Designing a nanobody against Ypar27

A proline sits in a surface loop of Ypar27, a protein from Gammaproteobacteria, with a methionine beside it and a strand bearing a glutamate close by. This mix of greasy and acidic surface is the site for our binder, a nanobody.

Target sequence: MGRYDGPHFSTENEDVVSIWVATCPLTEIPDEYFEDNHDENDDTPFNQFSSDFGFGYYDHDLVEANRSENSKATSLTELLQPMSYSQSFLAKATQLADSLQIKESSYIFILYNFKYCQKTTGISESKYMRFLGVFPYVRAS

Starting nanobody: DVQLQESGGGLVQAGGSLRLSCAASGSILSLKVIGWWRQAPGKEREFVARIYRDGITELADSVKGRFTISIDSAENTLALQMNRLKPEDTAVYYCFAVSRTLYWGQGTQVTVSS

Backbone model:
């Protein structure tokens, strides 16, 4: 088996971000959860995070993550605001999070040009992370 | 992973100019975005300016027309040219960069006297 056999969510022609938020303090997430297995084998998910959410691959160059200070939860606005092109998606992301009663987190993980589909995977949450949503972004906003 | 070091802050009278620099430990061109935030006493940190890997720049409305952001790839530094400074520009200015994660410098004080 020369390649990962599960769903692929990377997209080159659609400027969207997929956003995950931690549901626990960052200190409770294993250090290796987001760390790549630096194995040369492309038949397995990159890391436990991608395995938990039912996909194998993403472009590491298109990852952005942020953490709160001292692992204390802080507002999603504070976590998302420094992210690339956030002006164009911040309001929609925080509005959705508010509707789901997700006011704060200790850690966010964002994949650019990646259109996660929980309908395909059946997965919205792992032990440590919750998928928030997919949001269009604009490079020059 | 990425270490950022600001320089160029100081005391300046209103209407004056300052140029801030930020040196990065790795290649600045490998970063997705690099830029500046600032924090005045008792206020939240606020965005000032950033430049993306593809050359697109963004500036906060409060500094448009007065501040210019640029990269000197030969010196591997980010610069912020601040003109027509006002007392409300008084803050600690932080270099920040995004690669896979966020990196912040230690900050440099800018004080604009009236």

Residues are numbered sequentially along each chain, not by an antibody scheme. Every structure and outcome here is computed, so each verdict comes from a prediction rather than an assay.

At the start, the binder's Lys32, in CDR1, hydrogen-bonds to the backbone of target Asp61 and Val63, while its Tyr52, in CDR2, rests against target Ser84 and Tyr85. From CDR3, Val98 meets target Glu64, Arg100 pairs backbone to backbone with target Ala65, and Leu102 covers target Pro82 and Met83. Framework Trp37 lies on target Gln81 and Pro82. Each trial makes its swaps in the parent sequence, meaning the best design so far.

Trial 1. The K32R+Y52L change is predicted to hurt binding badly. The nanobody can no longer be placed reliably, so there are no new contacts to read. Arginine keeps the positive charge, but leucine cannot make the hydrogen bond from binder Tyr52 to the backbone of target Tyr85. That loss is a plausible cause, though the swaps are not separated.

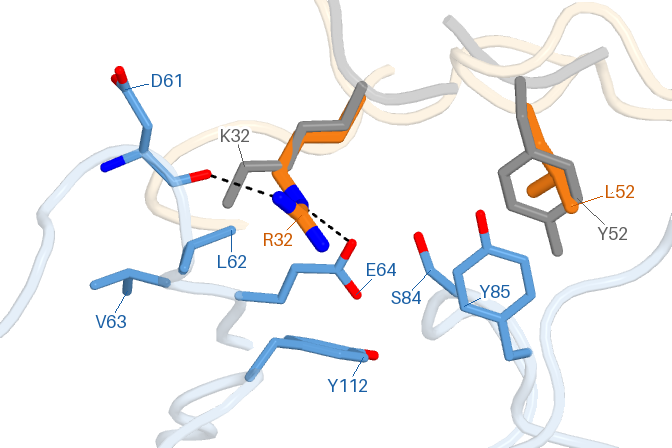
K32R+Y52L, with old side chains in gray, new ones in orange, and target residues including Asp61, Glu64 and Tyr85 in blue. Dashes in these pictures mark polar contacts in a single prediction; some don't hold up in repeat predictions, and the text doesn't count them.

Trial 2. After K32L+E58Y, the predicted affinity for the target is far lower, and no trustworthy complex emerges. Binder Glu58, in CDR2, only grazes target Gln87 in the parent sequence. Suspicion therefore leans toward position 32, where leucine has neither lysine's charge nor its ability to donate side-chain hydrogen bonds.

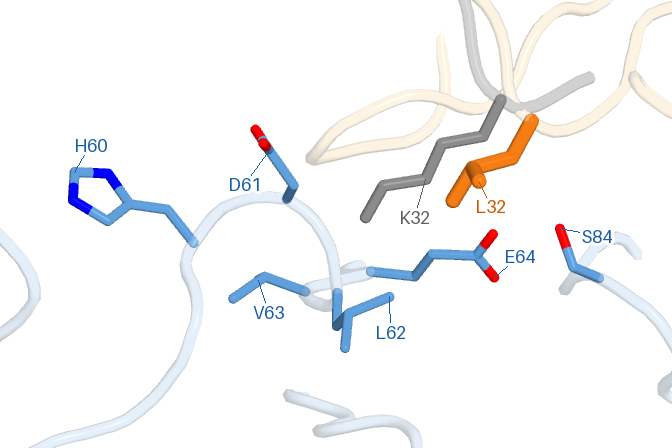
K32L beside target Asp61, Val63 and Glu64.

Trial 3. Should the binder carry K32Y+R50M, its affinity is expected to fall steeply. Its position on the target again becomes uncertain. Binder Arg50, in CDR2, only brushes the region around target Pro82, but together the swaps strip two positive charges from a binder facing an acidic site. Either could contribute.

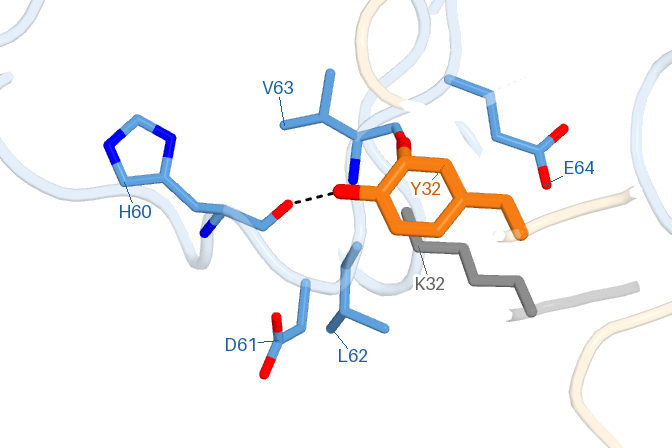
K32Y with the target stretch from His60 to Glu64.

Trial 4. The model suggests that D54E+L102Q leaves affinity much lower than before, with no dependable binding arrangement. Binder Asp54, in CDR2, hardly reaches target Tyr85, and glutamate preserves its charge. Glutamine at 102 would bring a polar amide against the nonpolar target Pro82 and Met83, which may be the costlier swap.

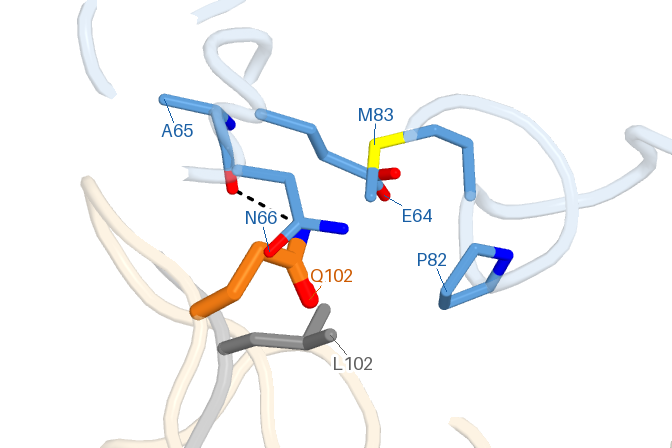
L102Q near target Asn66, Pro82 and Met83.

Trial 5. Versus the parent sequence, the V98W variant is predicted to be a far weaker binder. Valine fits against target Glu64, whereas the tryptophan variant has no convincing placement. This swap comes alone, so the loss belongs to it, and the likely reason is that the large ring lacks room. The starting design remains the parent sequence.

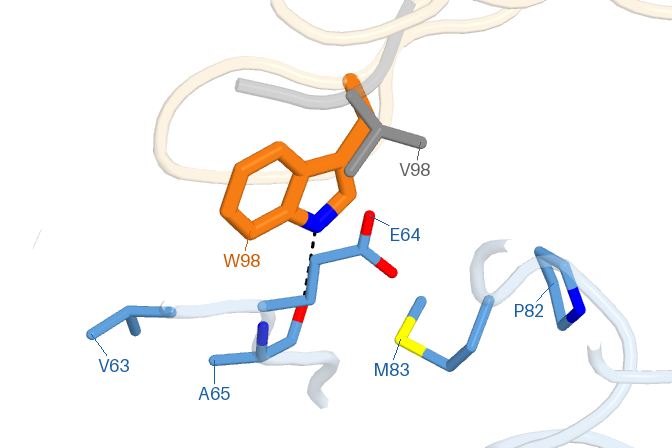
V98W among target Glu64, Ala65, Pro82 and Met83.

Trial 6. The I56L+L102A change helps predicted binding. In CDR2, Leu56 touches target Ala140 just as isoleucine does. Binder Ala102 gives up the contact with target Pro82 and Met83 but forms a backbone hydrogen bond with target Ala65, and binder Thr101 settles against that same alanine. A smaller side chain may let CDR3 lie closer to the strand, although neither swap can claim the credit alone. Both enter the parent sequence.

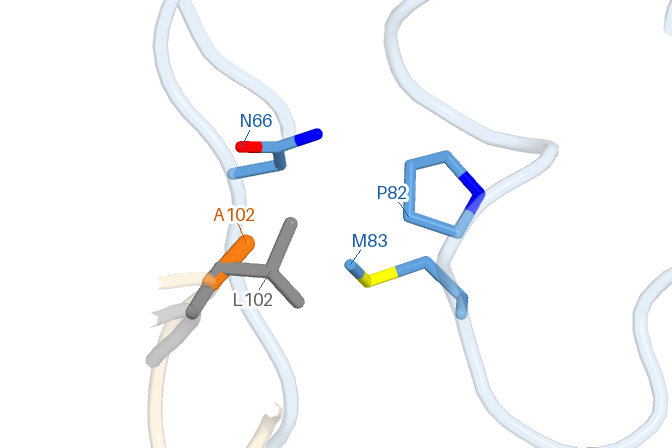
L102A with target Asn66, Pro82 and Met83.

Trial 7. After T101E, the computed affinity for the target is higher. Threonine at this CDR3 position simply leans on target Ala65. Glutamate reaches farther, making a salt bridge with target Arg67 and a hydrogen bond to target Tyr107. The gain probably comes from matching a positive corner of an otherwise acidic site. The swap is carried forward.

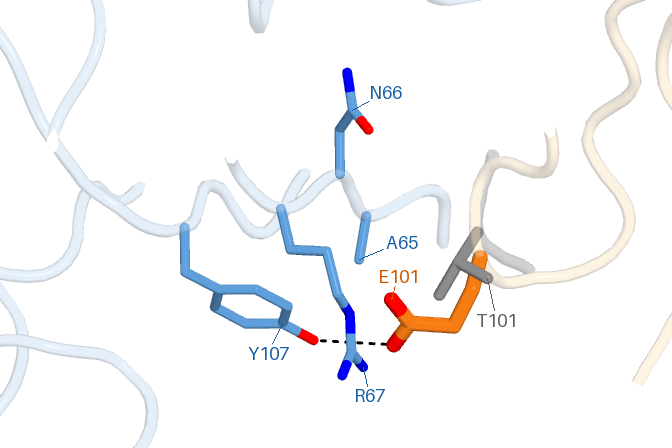
T101E beside target Ala65, Arg67 and Tyr107.

Trial 8. With V98I+S99R, the binder's affinity is expected to rise. Ile98 keeps the contact with target Glu64 and, being one carbon larger, also reaches target Met83. Its CDR3 neighbor only skims target Val63, whether serine or arginine. Fuller packing is the visible explanation, but the added positive charge could help too. Both swaps are kept.

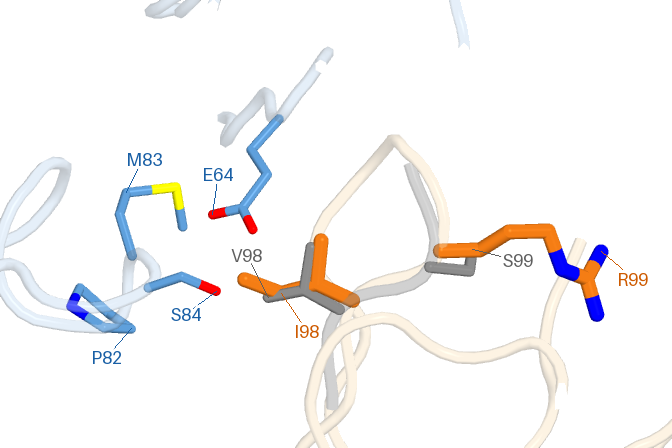
V98I+S99R with target Glu64, Pro82, Met83 and Ser84.

Trial 9. The model suggests that Y52S+I98L leaves affinity far lower than before. Binder Leu98 still meets target Glu64 and Met83, but Ser52 has no lasting contact, giving up tyrosine's hold on target Ser84 and Tyr85. Target Asp61 also loses its packing with binder Lys32 and its salt bridge with binder Arg53. The missing aromatic ring looks the likelier cause, though leucine's different shape may matter.

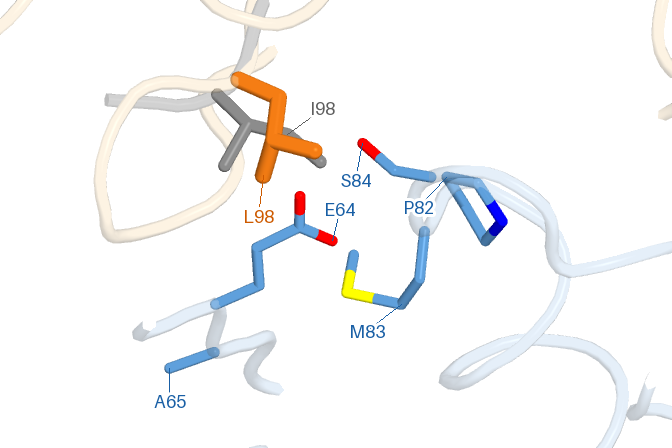
I98L among target Glu64, Ala65 and Met83.

Trial 10. Compared with the parent sequence, the F96W variant is modelled as the weaker binder. Either ring at this CDR3 position lies on target Pro82. Farther along the loop, binder Glu101 trades its packing on target Tyr107 for packing on target Ala65. The bulkier ring may nudge CDR3, but the contacts do not clearly explain the loss.

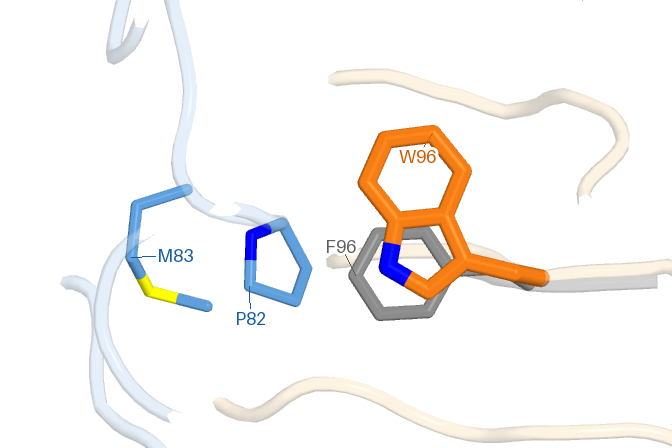
F96W next to target Pro82 and Met83.

Trial 11. The K32D change is predicted to hurt binding. Aspartate loses lysine's hydrogen bonds to the target backbone and puts a negative charge near target Glu64. The salt bridge from binder Arg53 to target Asp61 disappears as well, as does the packing of binder Glu101 on target Tyr107. This single swap suggests that the acidic patch prefers a positively charged hydrogen-bond donor.

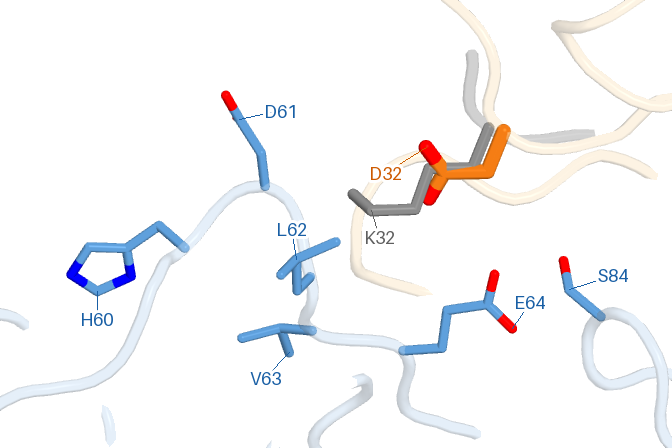
K32D near target Asp61, Val63 and Glu64.

Trial 12. After K32R+A102L, the predicted affinity is about the same. Binder Arg32 still bonds to the backbone of target Asp61, and exchanges the bond to target Val63 for a salt bridge with target Glu64. Binder Leu102 regains target Pro82 and Met83 while keeping its backbone bond to target Ala65, but binder Phe96 and Trp104 lose touch with that proline. Gains and losses may cancel. Arginine is evidently tolerable at 32 in this setting, and the backbone pairing does not require alanine at 102. The parent sequence stays.

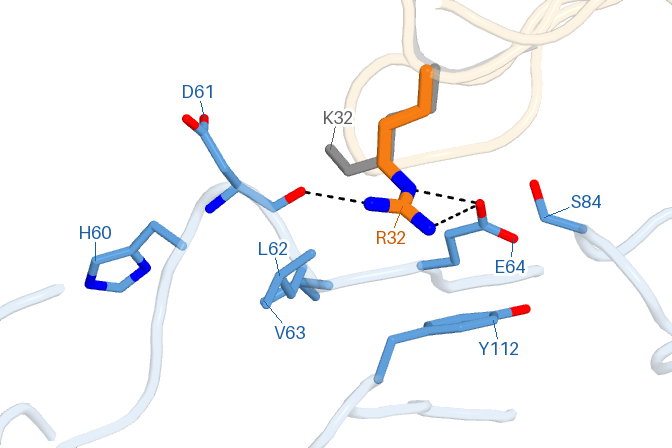
K32R with target Asp61, Val63, Glu64 and Tyr112.

Trial 13. Should the binder carry Y52F+L56I, its affinity is expected to drop sharply. Binder Phe52 still rests on target Ser84 and Tyr85, but without a hydroxyl it loses the hydrogen bond to the target backbone. Binder Leu56 by now lies against target Arg139, which isoleucine scarcely reaches. Both swaps look conservative, yet each weakens a specific contact, and their shares of the loss are unknown.

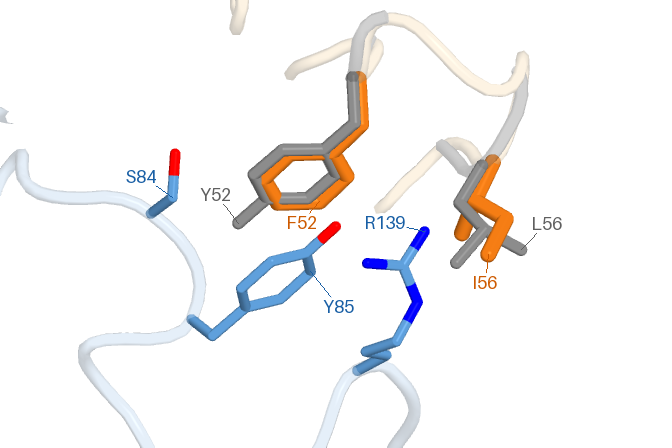
Y52F+L56I beside target Ser84, Tyr85 and Arg139.

Trial 14. The model suggests that I98H leaves affinity much lower than before. Histidine touches target Glu64 and Met83, as isoleucine does, and adds target Ala65, while binder Arg50 gains a hydrogen bond to the backbone of target Pro82. The contacts alone do not explain the result. Perhaps burying a flat, polar ring is costly in a space suited to a compact hydrocarbon.

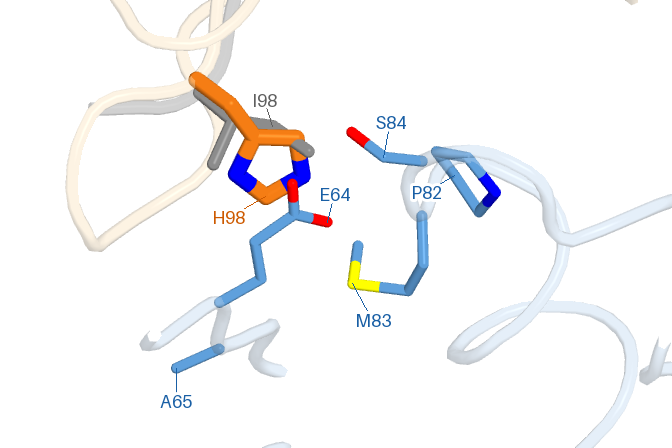
I98H among target Glu64, Ala65, Pro82 and Met83.

Trial 15. Versus the parent sequence, the L56Q+R100L variant is predicted to bind about equally well. Binder Gln56 leaves target Arg139 and hydrogen-bonds to the backbone of target Ala140 and Ser141. Binder Leu100 keeps both the contact with target Val63 and the backbone pairing with target Ala65, so arginine's charge may matter little there. Neither swap is kept.

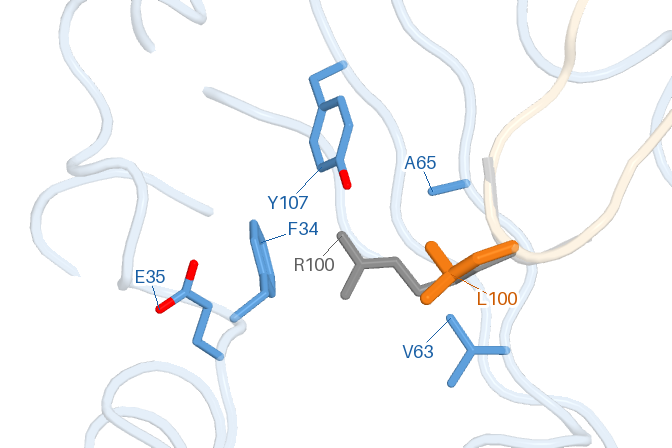
R100L near target Phe34, Val63 and Ala65.

The best design overall comes from trial 8. It carries I56L+V98I+S99R+T101E+L102A, has a confidently modelled interface, and is predicted to bind far better than the start.

Final nanobody: DVQLQESGGGLVQAGGSLRLSCAASGSILSLKVIGWWRQAPGKEREFVARIYRDGLTELADSVKGRFTISIDSAENTLALQMNRLKPEDTAVYYCFAIRREAYWGQGTQVTVSS

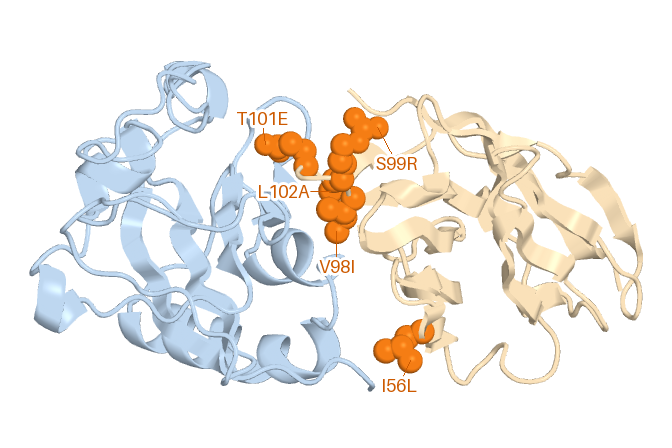
The whole final complex, with the target in pale blue, the binder in pale orange, and side chains that differ from the start as orange spheres.

What does Ypar27 want from a binder? The predictions favor a CDR3 that runs along the target strand, with the backbone at binder positions 100 and 102 bonded to target Ala65. Those side chains have some latitude: arginine or leucine at 100, alanine or leucine at 102. Binder position 101 does well with glutamate facing target Arg67 and Tyr107, and position 98 with a compact, branched hydrocarbon such as isoleucine against target Glu64 and Met83. The binder's aromatic Trp37, Phe96 and Trp104 gather around target Pro82.

Outside CDR3, the predictions favor positive charge toward target Asp61 and Glu64, supplied by binder Lys32 and Arg53. They also favor keeping tyrosine at 52, with both ring and hydroxyl, and leucine or perhaps glutamine at 56, though that evidence comes from paired swaps. The things to avoid in the binder are an acid at 32, tryptophan or histidine at 98, and tryptophan at 96. With less certainty, the same goes for uncharged side chains at 32 and glutamine at 102.